Antibody variants against a Legionella cupin domain protein

The starting design is an antibody Fv that sits across several loops and strands and a short helical stretch of its target, a cupin domain protein from Legionella. All structures and binding effects described here are computed, not measured.

Target sequence: MKISLKHQTTEHSNAPSCKVSEHHLNDPMMDCAIAKISGRYPETRRVVNLQCNELVYVFQGEGKVVVNHMEHKLSAGDAVLIEAGEKYYWEGDMQLFISCRPAWSMEQHQLVD

Starting design: VH: QVQLQESGPGLVKPSETLSLTCTVSGFSVSDNNLHWVRQAPGKGLEWLGVIYGGKVAVYNTPFTSRLTISVDTSKNQFSLKLSSVTAADTAVYYCARRDSDLLIHWGQGTLVTVSS VL: EIVLTQSPDFQSVTPKEKVTITCRASQSVFKDLHWYQQKPDQSPKLLIKHASELQSGIPSRFSGSGSGTDFTLTINSLEAEDAATYYCQQNLTLRYTFGQGTKLEIK

Computed backbone of the complex, before any changes:
């Protein structure tokens, strides 16, 4: 068993529009974070995960994800799996549970056009 | 000024490893997304793969078991190794730099012949 | 894999004529379709990006159109220097693919 309590998270800002609370489970195959989207993330262009799949659950708010130019409206209770290699961006006012498989790393996450 | 130059042996024996180096100037291999593309004689362009920021490589599906793309940051070079080559791997090999997700800056190409 | 099929494979053309080359994608690539020119013994050169945007330094006689699965490269008044092979390329996905090429020769 691995556990991370809410006071053990590390807070950081990927951008003003994307603030992340990261749970440190120290597992190479799976991770856990909470992201707050306020506007568009990334602010310009798009992002891609080169190696990991990103499972997302919207637990509060509403907005959209745009994947490979296709817009998908989202609200609380919705889930989406973004596969490795898909180019996407978030937009809205929402809080997301995010789990990546394998665990997310900076080197595999890229800003793209 | 952005420049890329391919180098390596022009002749490789079947079943051996093809090894090429791209020497770059005007940018860092560690800050760029760098591609290999090849062209068999009289044929079209074939994308082989890319290395992102000198760390994570993505390969064209047929090559995932044979192809390695890597960087040498101290020499400002990136390289291609293709194992277990056959005559079908005879081609001109190009290195290229991605700019705004487009292949704008290309090397001049180097011919590699696979022959016994 | 996204397959790009060009037409024609080869065309003999007369200077000053309008030339049209097509590219068909096996699935929608939206506007993530680009055109390259390759002259003999040279590396490819980007002409058109995002289906219709002219790359800096490219003559205005070149134009591109289309979206989704059907794309066209047009040369409005062919010049002798335009004898080359033309390729479409998609980057919707991380794994780029090229069309098989269209070779233009001057009559």
């Amino acid at each position: 068993m691995k556990i991370s309590l809410k006071h053990q998270t590390t807070e950081h800002s990927n951008a003003p529009s994307c603030k992340v609370s990261e749970h440190h489970l120290n597992d190479p195959m799976m991770d856990c974070a909470i992201a707050k989207i306020s506007g568009r993330y990334p602010e310009t262009r798009r992002v891609v995960n080169l190696q990991c799949n990103e499972l997302v659950y919207v637990f509060q708010g509403e907005g959209k994800v745009v994947v490979n130019h296709m817009e998908h409206k989202l609200s609380a209770g919705d889930a989406v799996l973004i596969e490795a290699g898909e180019k996407y961006y978030w937009e809205g006012d929402m809080q997301l549970f995010i789990s990546c498989r394998p665990a997310w790393s900076m080197e595999q996450h890229q800003l793209v056009d | 000024q952005v420049q890329l130059q391919e180098s390596g042996p022009g002749l490789v024996k079947p079943s051996e490893t093809l090894s090429l180096t791209c020497t770059v100037s005007g940018f860092s291999v560690s800050d760029n997304n760098l591609h290999w593309v090849r062209q068999a004689p009289g044929k079209g362009l074939e994308w082989l793969g890319v290395i992102y920021g000198g760390k994570v490589a993505v390969y064209n599906t047929p090559f995932t078991s044979r192809l390695t793309i890597s960087v040498d940051t101290s020499k400002n070079q990136f390289s291609l190794k293709l194992s277990s080559v056959t005559a079908a791997d005879t081609a001109v090999y190009y290195c290229a730099r991605r700019d705004s997700d487009l292949l704008i800056h290309w090397g001049q190409g180097t011919l590699v012949t696979v022959s016994s | 894999e996204i397959v790009l099929t060009q037409s024609p494979d080869f065309q003999s053309v007369t200077p000053k004529e309008k030339v049209t080359i097509t590219c068909r994608a096996s699935q929608s690539v939206f506007k993530d379709l680009h055109w390259y020119q390759q002259k003999p013994d040279q590396s490819p050169k980007l002409l058109i990006k995002h289906a219709s945007e002219l790359q800096s330094g490219i003559p205005s006689r070149f134009s591109g159109s289309g979206s989704g699965t059907d794309f066209t490269l047009t040369i409005n008044s062919l010049e002798a220097e335009d004898a080359a092979t033309y390729y479409c390329q998609q980057n919707l996905t991380l794994r780029y693919t090229f069309g098989q090429g269209t070779k233009l020769e001057i009559k």

The prefixes H: and L: mark the antibody's heavy and light chains, and residues without a prefix belong to the target. Numbering runs sequentially along each chain. Each trial mutates the parent sequence, meaning the best design so far, and is judged against it.

In CDR-H2, H:Y52 rests on target L50 and Q110, H:K55 on E107, and H:V56 on L50, Q51, E107 and Q108. In CDR-H3, H:D101 lies against V112 and D113, hydrogen bonding to the D113 backbone despite their like charges. In CDR-L1, L:F30 covers H69 and M70, while L:D32 hydrogen bonds to H69. In CDR-L3, L:N91 bonds through its backbone to K87, L:L92 touches N68, and L:L94 sits on V48, L50 and G85.

Trial 1 is H:Y52L + L:L94D. In silico, the pair should lower affinity sharply. The parent's tyrosine and leucine both meet target L50, but the variant has no reliable bound structure. Losing a ring and placing a charge beside nonpolar V48 and L50 could each be costly, and this trial cannot separate them.

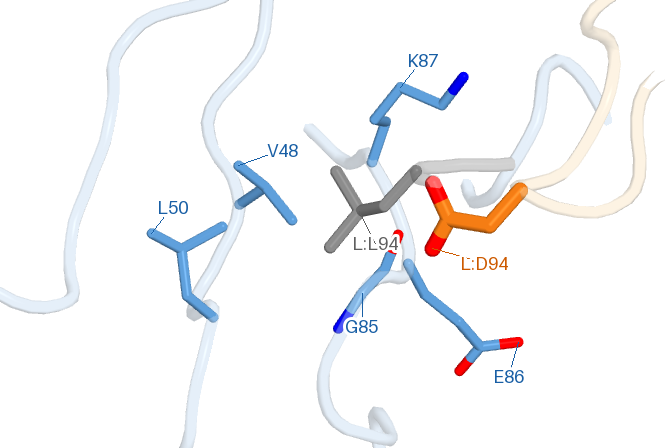
L:L94D is shown near target V48, L50 and G85, with the old side chain gray, the new one orange and target residues blue. In every panel, a dashed line is a polar contact in that particular model; the discussion ignores those that don't recur across predictions.

Trial 2 is H:D101E + L:L92D. If these mutations are made, binding is likely to be much poorer. One lengthens the acid beside target V112 and D113, and the other puts a charge where leucine lay against N68. The model cannot place the variant with confidence, so the blame remains unassigned.

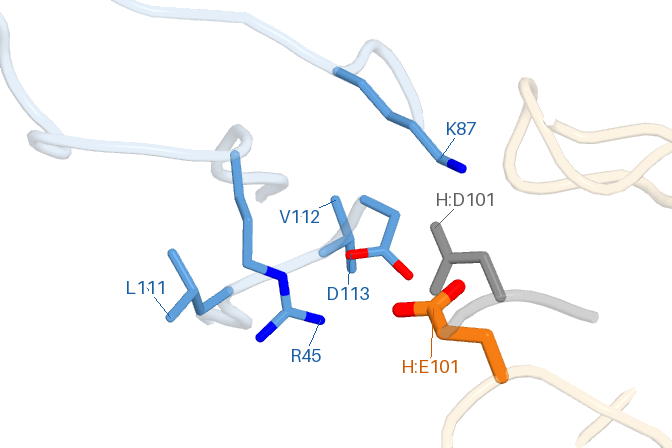
H:D101E is shown with target K87, V112 and D113.

Trial 3, H:G53N + L:R95Y, is predicted to give a better binder and becomes the parent sequence. Neither old residue has a steady target contact, and the new ones only graze the surface, H:N53 at Q110 and L:Y95 at A84 and G85. Nearby, H:V58 gains contact with L50, and L:L94 forms a backbone-to-backbone hydrogen bond with G85. Meanwhile H:V56 leaves Q108, and H:D101 loses its packing and hydrogen bond with D113. The benefit may come from the loops settling differently, though neither mutation can be credited alone.

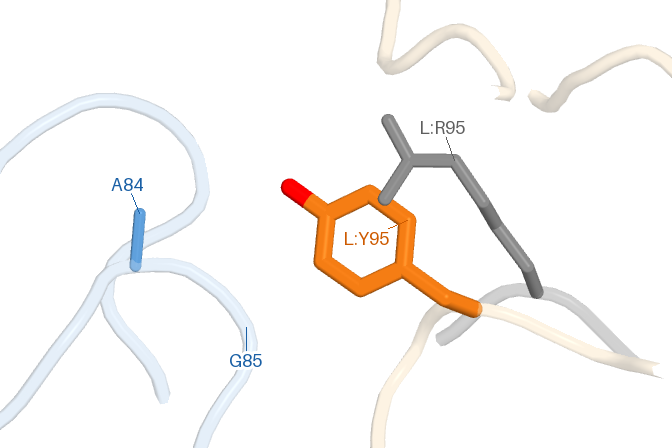
L:R95Y is shown beside target A84 and G85.

In trial 4, what L:D32E is expected to do is reduce binding severely. The aspartate hydrogen bonds to target H69, whereas glutamate yields no dependable complex. The charge is unchanged and the side chain is one carbon longer, which suggests that reach matters here.

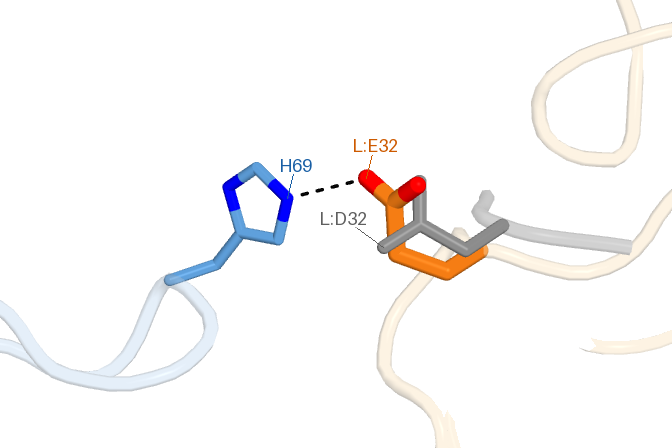
L:D32E is shown with target H69.

Trial 5 is L:F30Y + L:T93K. In silico, it should leave affinity about the same, and it is not carried forward. Tyrosine covers target H69 and M70 as phenylalanine does. Lysine, like threonine, only brushes N68, G85 and K87, adding a faint touch on E86, while the L:L94 backbone bond to G85 is lost. The site seems to tolerate a hydroxyl on the ring.

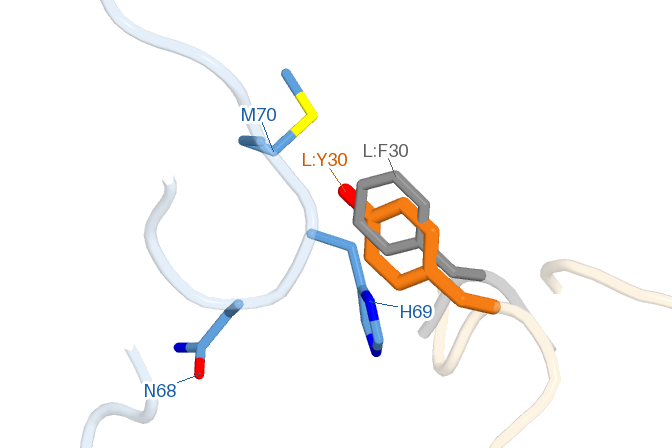
L:F30Y is shown with target N68, H69 and M70.

Trial 6 is H:V56T. With this mutation, predicted binding is far poorer. Valine lies against target L50, Q51 and E107, and no trustworthy placement emerges for the variant. Threonine has nearly the same shape but trades a methyl for a hydroxyl, so the likely cost is a polar group shielded from water beside L50.

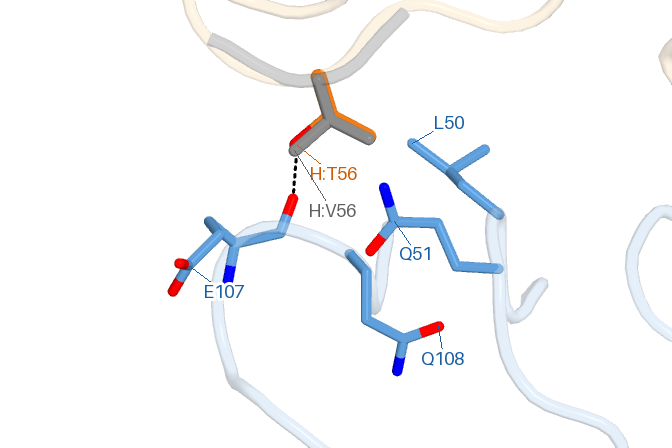
H:V56T is shown among target L50, Q51, E107 and Q108.

Trial 7, L:L92F + L:L94D, is modelled as a much worse binder. The parent's leucines touch target N68 and the V48, L50 and G85 patch, respectively, while the variant's binding mode is unresolved. L:L94D recurs from trial 1 and is a natural suspect, although the bulkier phenylalanine could also contribute.

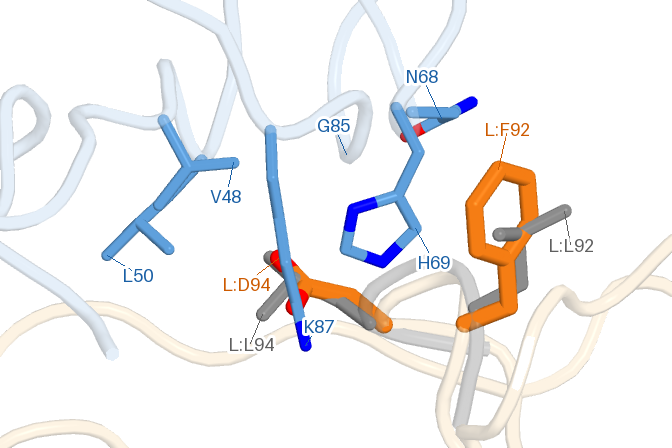
L:L92F + L:L94D is laid onto the parent's pose near target V48, L50, N68 and G85.

In trial 8, the computed effect of L:L94E is a large drop in binding. Leucine covers target V48 and L50 and shares a backbone bond with G85, but glutamate gives no credible complex. This time the acid is tested alone, supporting the inference that this nonpolar patch cannot repay the cost of stripping water from a charge.

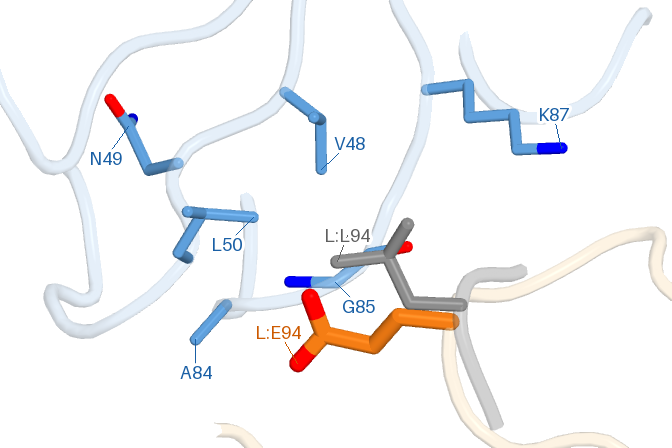
L:L94E is laid onto the parent's pose near target V48, L50 and G85.

Trial 9 is L:L94V. In silico, it should raise affinity, and it joins the parent sequence. Valine keeps the contacts with target V48 and G85, including the backbone bond, but no longer reaches L50. Elsewhere, H:D101 regains contact with D113. A shorter nonpolar side chain may let the antibody seat more comfortably, so losing a contact need not be harmful.

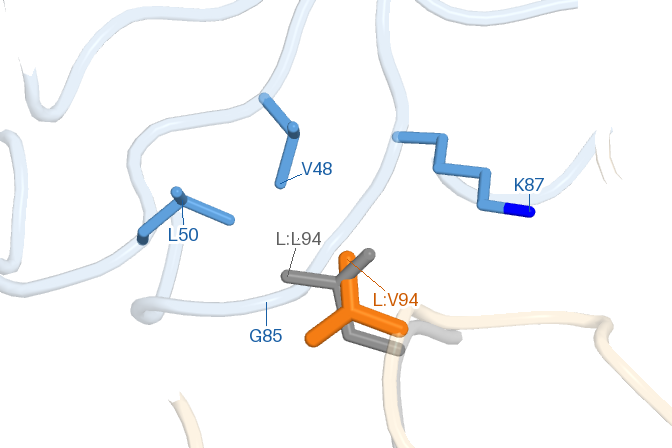
L:L94V is shown with target V48, L50 and G85.

Trial 10 is H:Y52I. If it is made, binding is expected to be much poorer. Isoleucine still touches target L50 and Q110, as tyrosine does, though H:D101 slips off D113. These contacts hardly explain so large a loss. Perhaps a flat ring covers the surface better than a branched chain can.

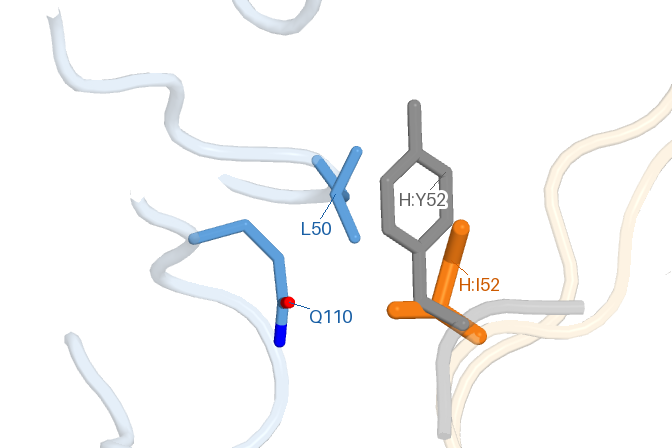
H:Y52I is shown with target L50 and Q110.

Trial 11, L:F30L + L:Y95W, is predicted to be a far worse binder. It removes the ring lying on target H69 and M70 and enlarges the one skimming A84 and G85. Without a reliable model of the complex, lost coverage and new crowding are both possible explanations.

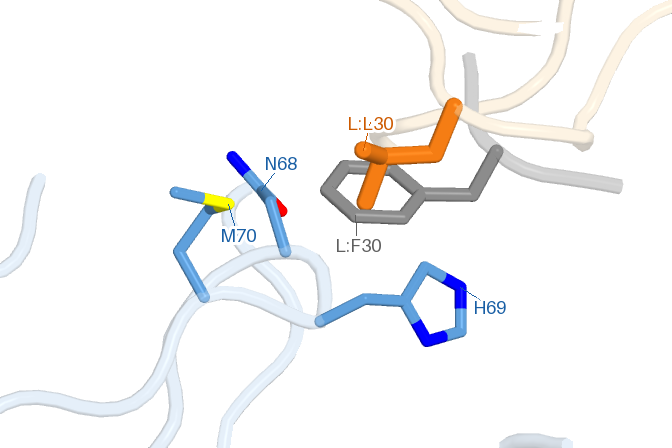
L:F30L is shown with target N68, H69 and M70.

In trial 12, what H:Y52E does, by prediction, is greatly reduce binding. A flexible acid replaces the ring on target L50 and Q110, and the variant finds no well-defined position. Together with the isoleucine result, this points to a need for aromatic surface.

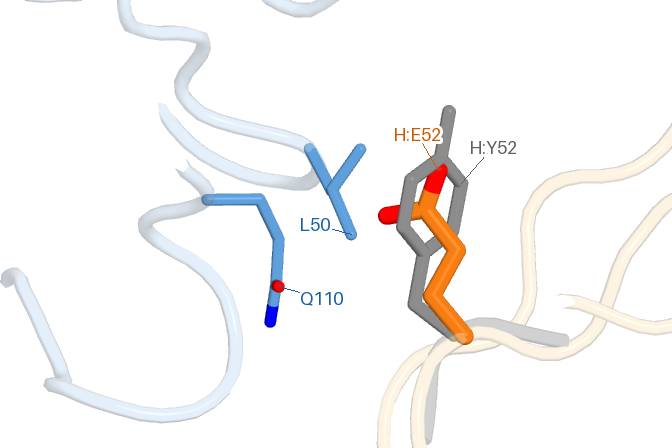
H:Y52E is laid onto the parent's pose beside target L50 and Q110.

Trial 13 is H:N53K + L:D32Y. In silico, it should lower affinity steeply. In the current parent, H:N53 hydrogen bonds to target Q110 and L:D32 to H69. Both short polar groups give way to larger ones, and the resulting complex is too uncertain to read. Disrupting either bond could account for the loss.

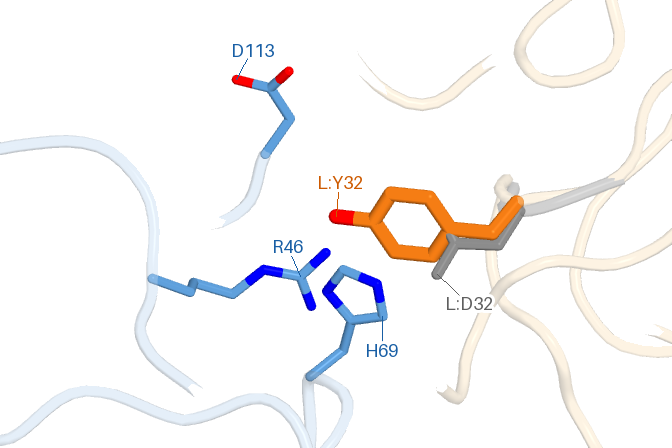
L:D32Y is laid onto the parent's pose near target R46, H69 and D113.

Trial 14 is H:Y52W + H:D101E. With these mutations, predicted binding is better, and both enter the parent sequence. Tryptophan keeps target L50 and Q110 and extends to V112. The outgoing aspartate by now forms a salt bridge with K87 and touches D113. Glutamate retains both, adding contact with V112 and a hydrogen bond to the D113 backbone, although the like charges remain close. Greater reach plausibly helps at either position. H:D101E also appears in trial 2, so that loss may reflect L:L92D or the different parent.

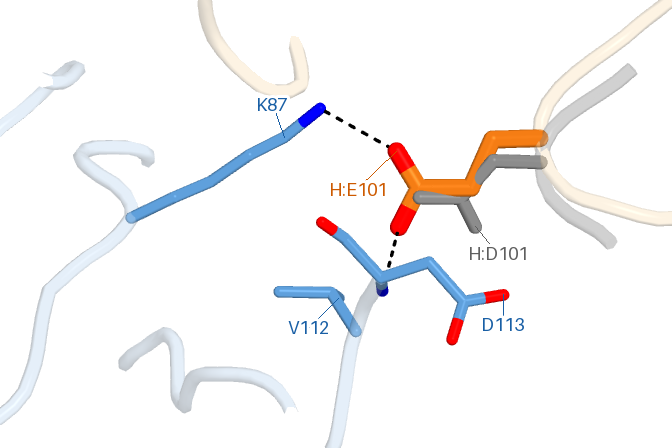
H:D101E is shown beside target K87, V112 and D113.

Trial 15, L:N91D, is computed to be a roughly neutral change and is not kept. Both residues hydrogen bond to target K87 through their backbone, which may be why the side chain matters little. An acid near a lysine does not automatically make a salt bridge.

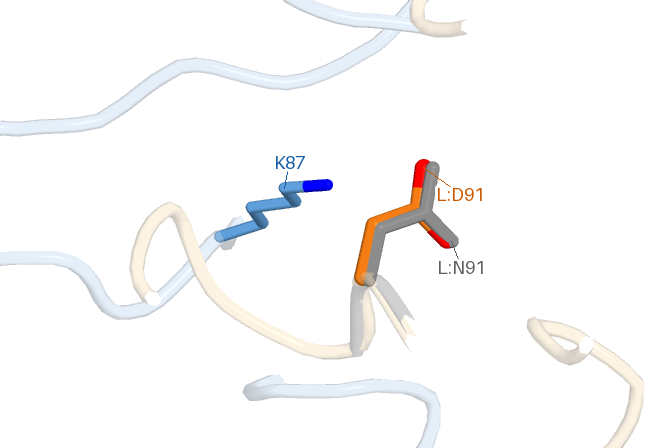
L:N91D is shown with target K87.

In trial 16, the expected effect of L:D32L is to cut binding drastically. Leucine branches like aspartate, but its side chain cannot hydrogen bond to target H69, and no convincing bound arrangement results. Taken with the glutamate and tyrosine variants, this suggests that both length and polarity count here.

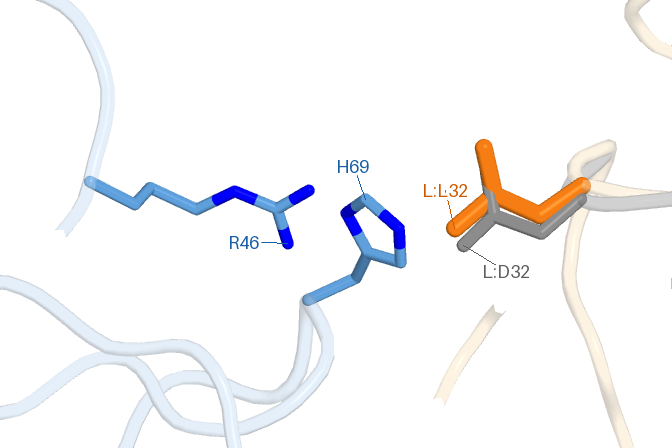
L:D32L is laid onto the parent's pose near target R46 and H69.

Trial 17 is H:R98E. In silico, it should raise affinity, and the variant becomes the parent sequence. Neither residue at this CDR-H3 position makes steady contact with the target, and the only contact gained is L:T93 against G85. The charge reversal may act through loop shape or longer-range electrostatics, but the contacts do not settle the matter.

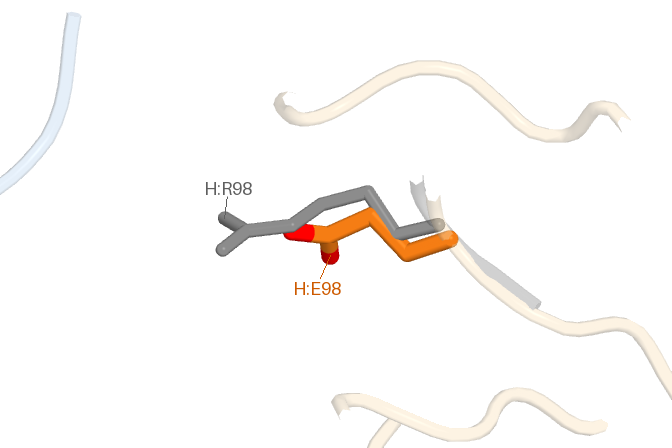
H:R98E is shown with no target residue close enough to draw.

Trial 18 is H:S100G + H:E101R. If both are made, binding is predicted to be far poorer, so the parent sequence stands. The serine only skims target D113, while the glutamate pairs with K87, touches V112 and bonds to the D113 backbone. The variant cannot be placed reliably. Arginine might seem suited to D113, but it would also face positive K87, and glycine may loosen the loop as well.

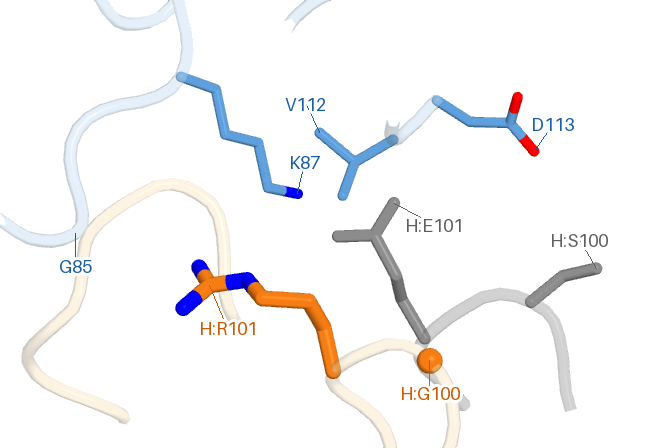
H:S100G + H:E101R is shown with target G85, K87, V112 and D113.

The best design overall is that of trial 17, which carries H:Y52W + H:G53N + H:R98E + H:D101E + L:L94V + L:R95Y. It is predicted to bind far better than the starting design, and its interface is modelled with confidence.

Final design: VH: QVQLQESGPGLVKPSETLSLTCTVSGFSVSDNNLHWVRQAPGKGLEWLGVIWNGKVAVYNTPFTSRLTISVDTSKNQFSLKLSSVTAADTAVYYCAREDSELLIHWGQGTLVTVSS VL: EIVLTQSPDFQSVTPKEKVTITCRASQSVFKDLHWYQQKPDQSPKLLIKHASELQSGIPSRFSGSGSGTDFTLTINSLEAEDAATYYCQQNLTVYYTFGQGTKLEIK

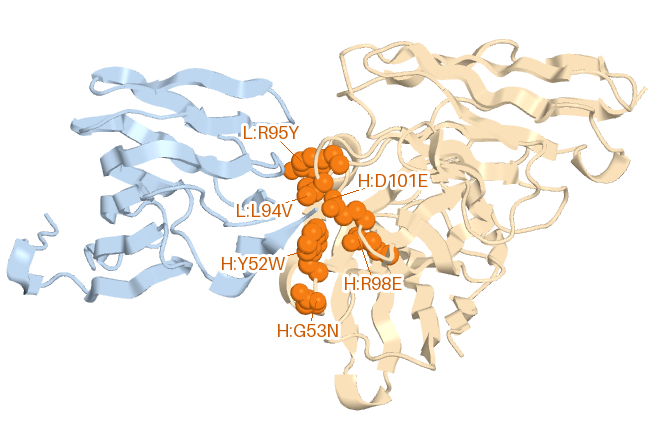
The whole final complex is shown with the target pale blue, the binder pale orange and side chains that differ from the start as orange spheres.

Against this target, the predictions favor nonpolar cover over V48, L50 and V112. That means a large aromatic at H:52, with tryptophan in the best design, and compact valines at H:56 and L:94, supported by H:V58. At target H69 and M70, they favor a ring at L:30 and the short hydrogen-bonding aspartate at L:32, with L:L92 kept against N68. Target K87 is best met by an acid at H:101 and by the backbone of L:91, where asparagine and aspartate serve about equally. Away from the main contacts, glutamate is preferred to arginine at H:98, and H:N53 and L:Y95 are favored as a pair.

The changes to avoid, by the same predictions, are an acid at L:94, a polar threonine at H:56, loss of the ring at H:52, and a longer or nonpolar residue at L:32. Leucine at L:30, replacement of L:L92 and a positive charge at H:101 also look unfavorable, though each is seen only alongside another mutation.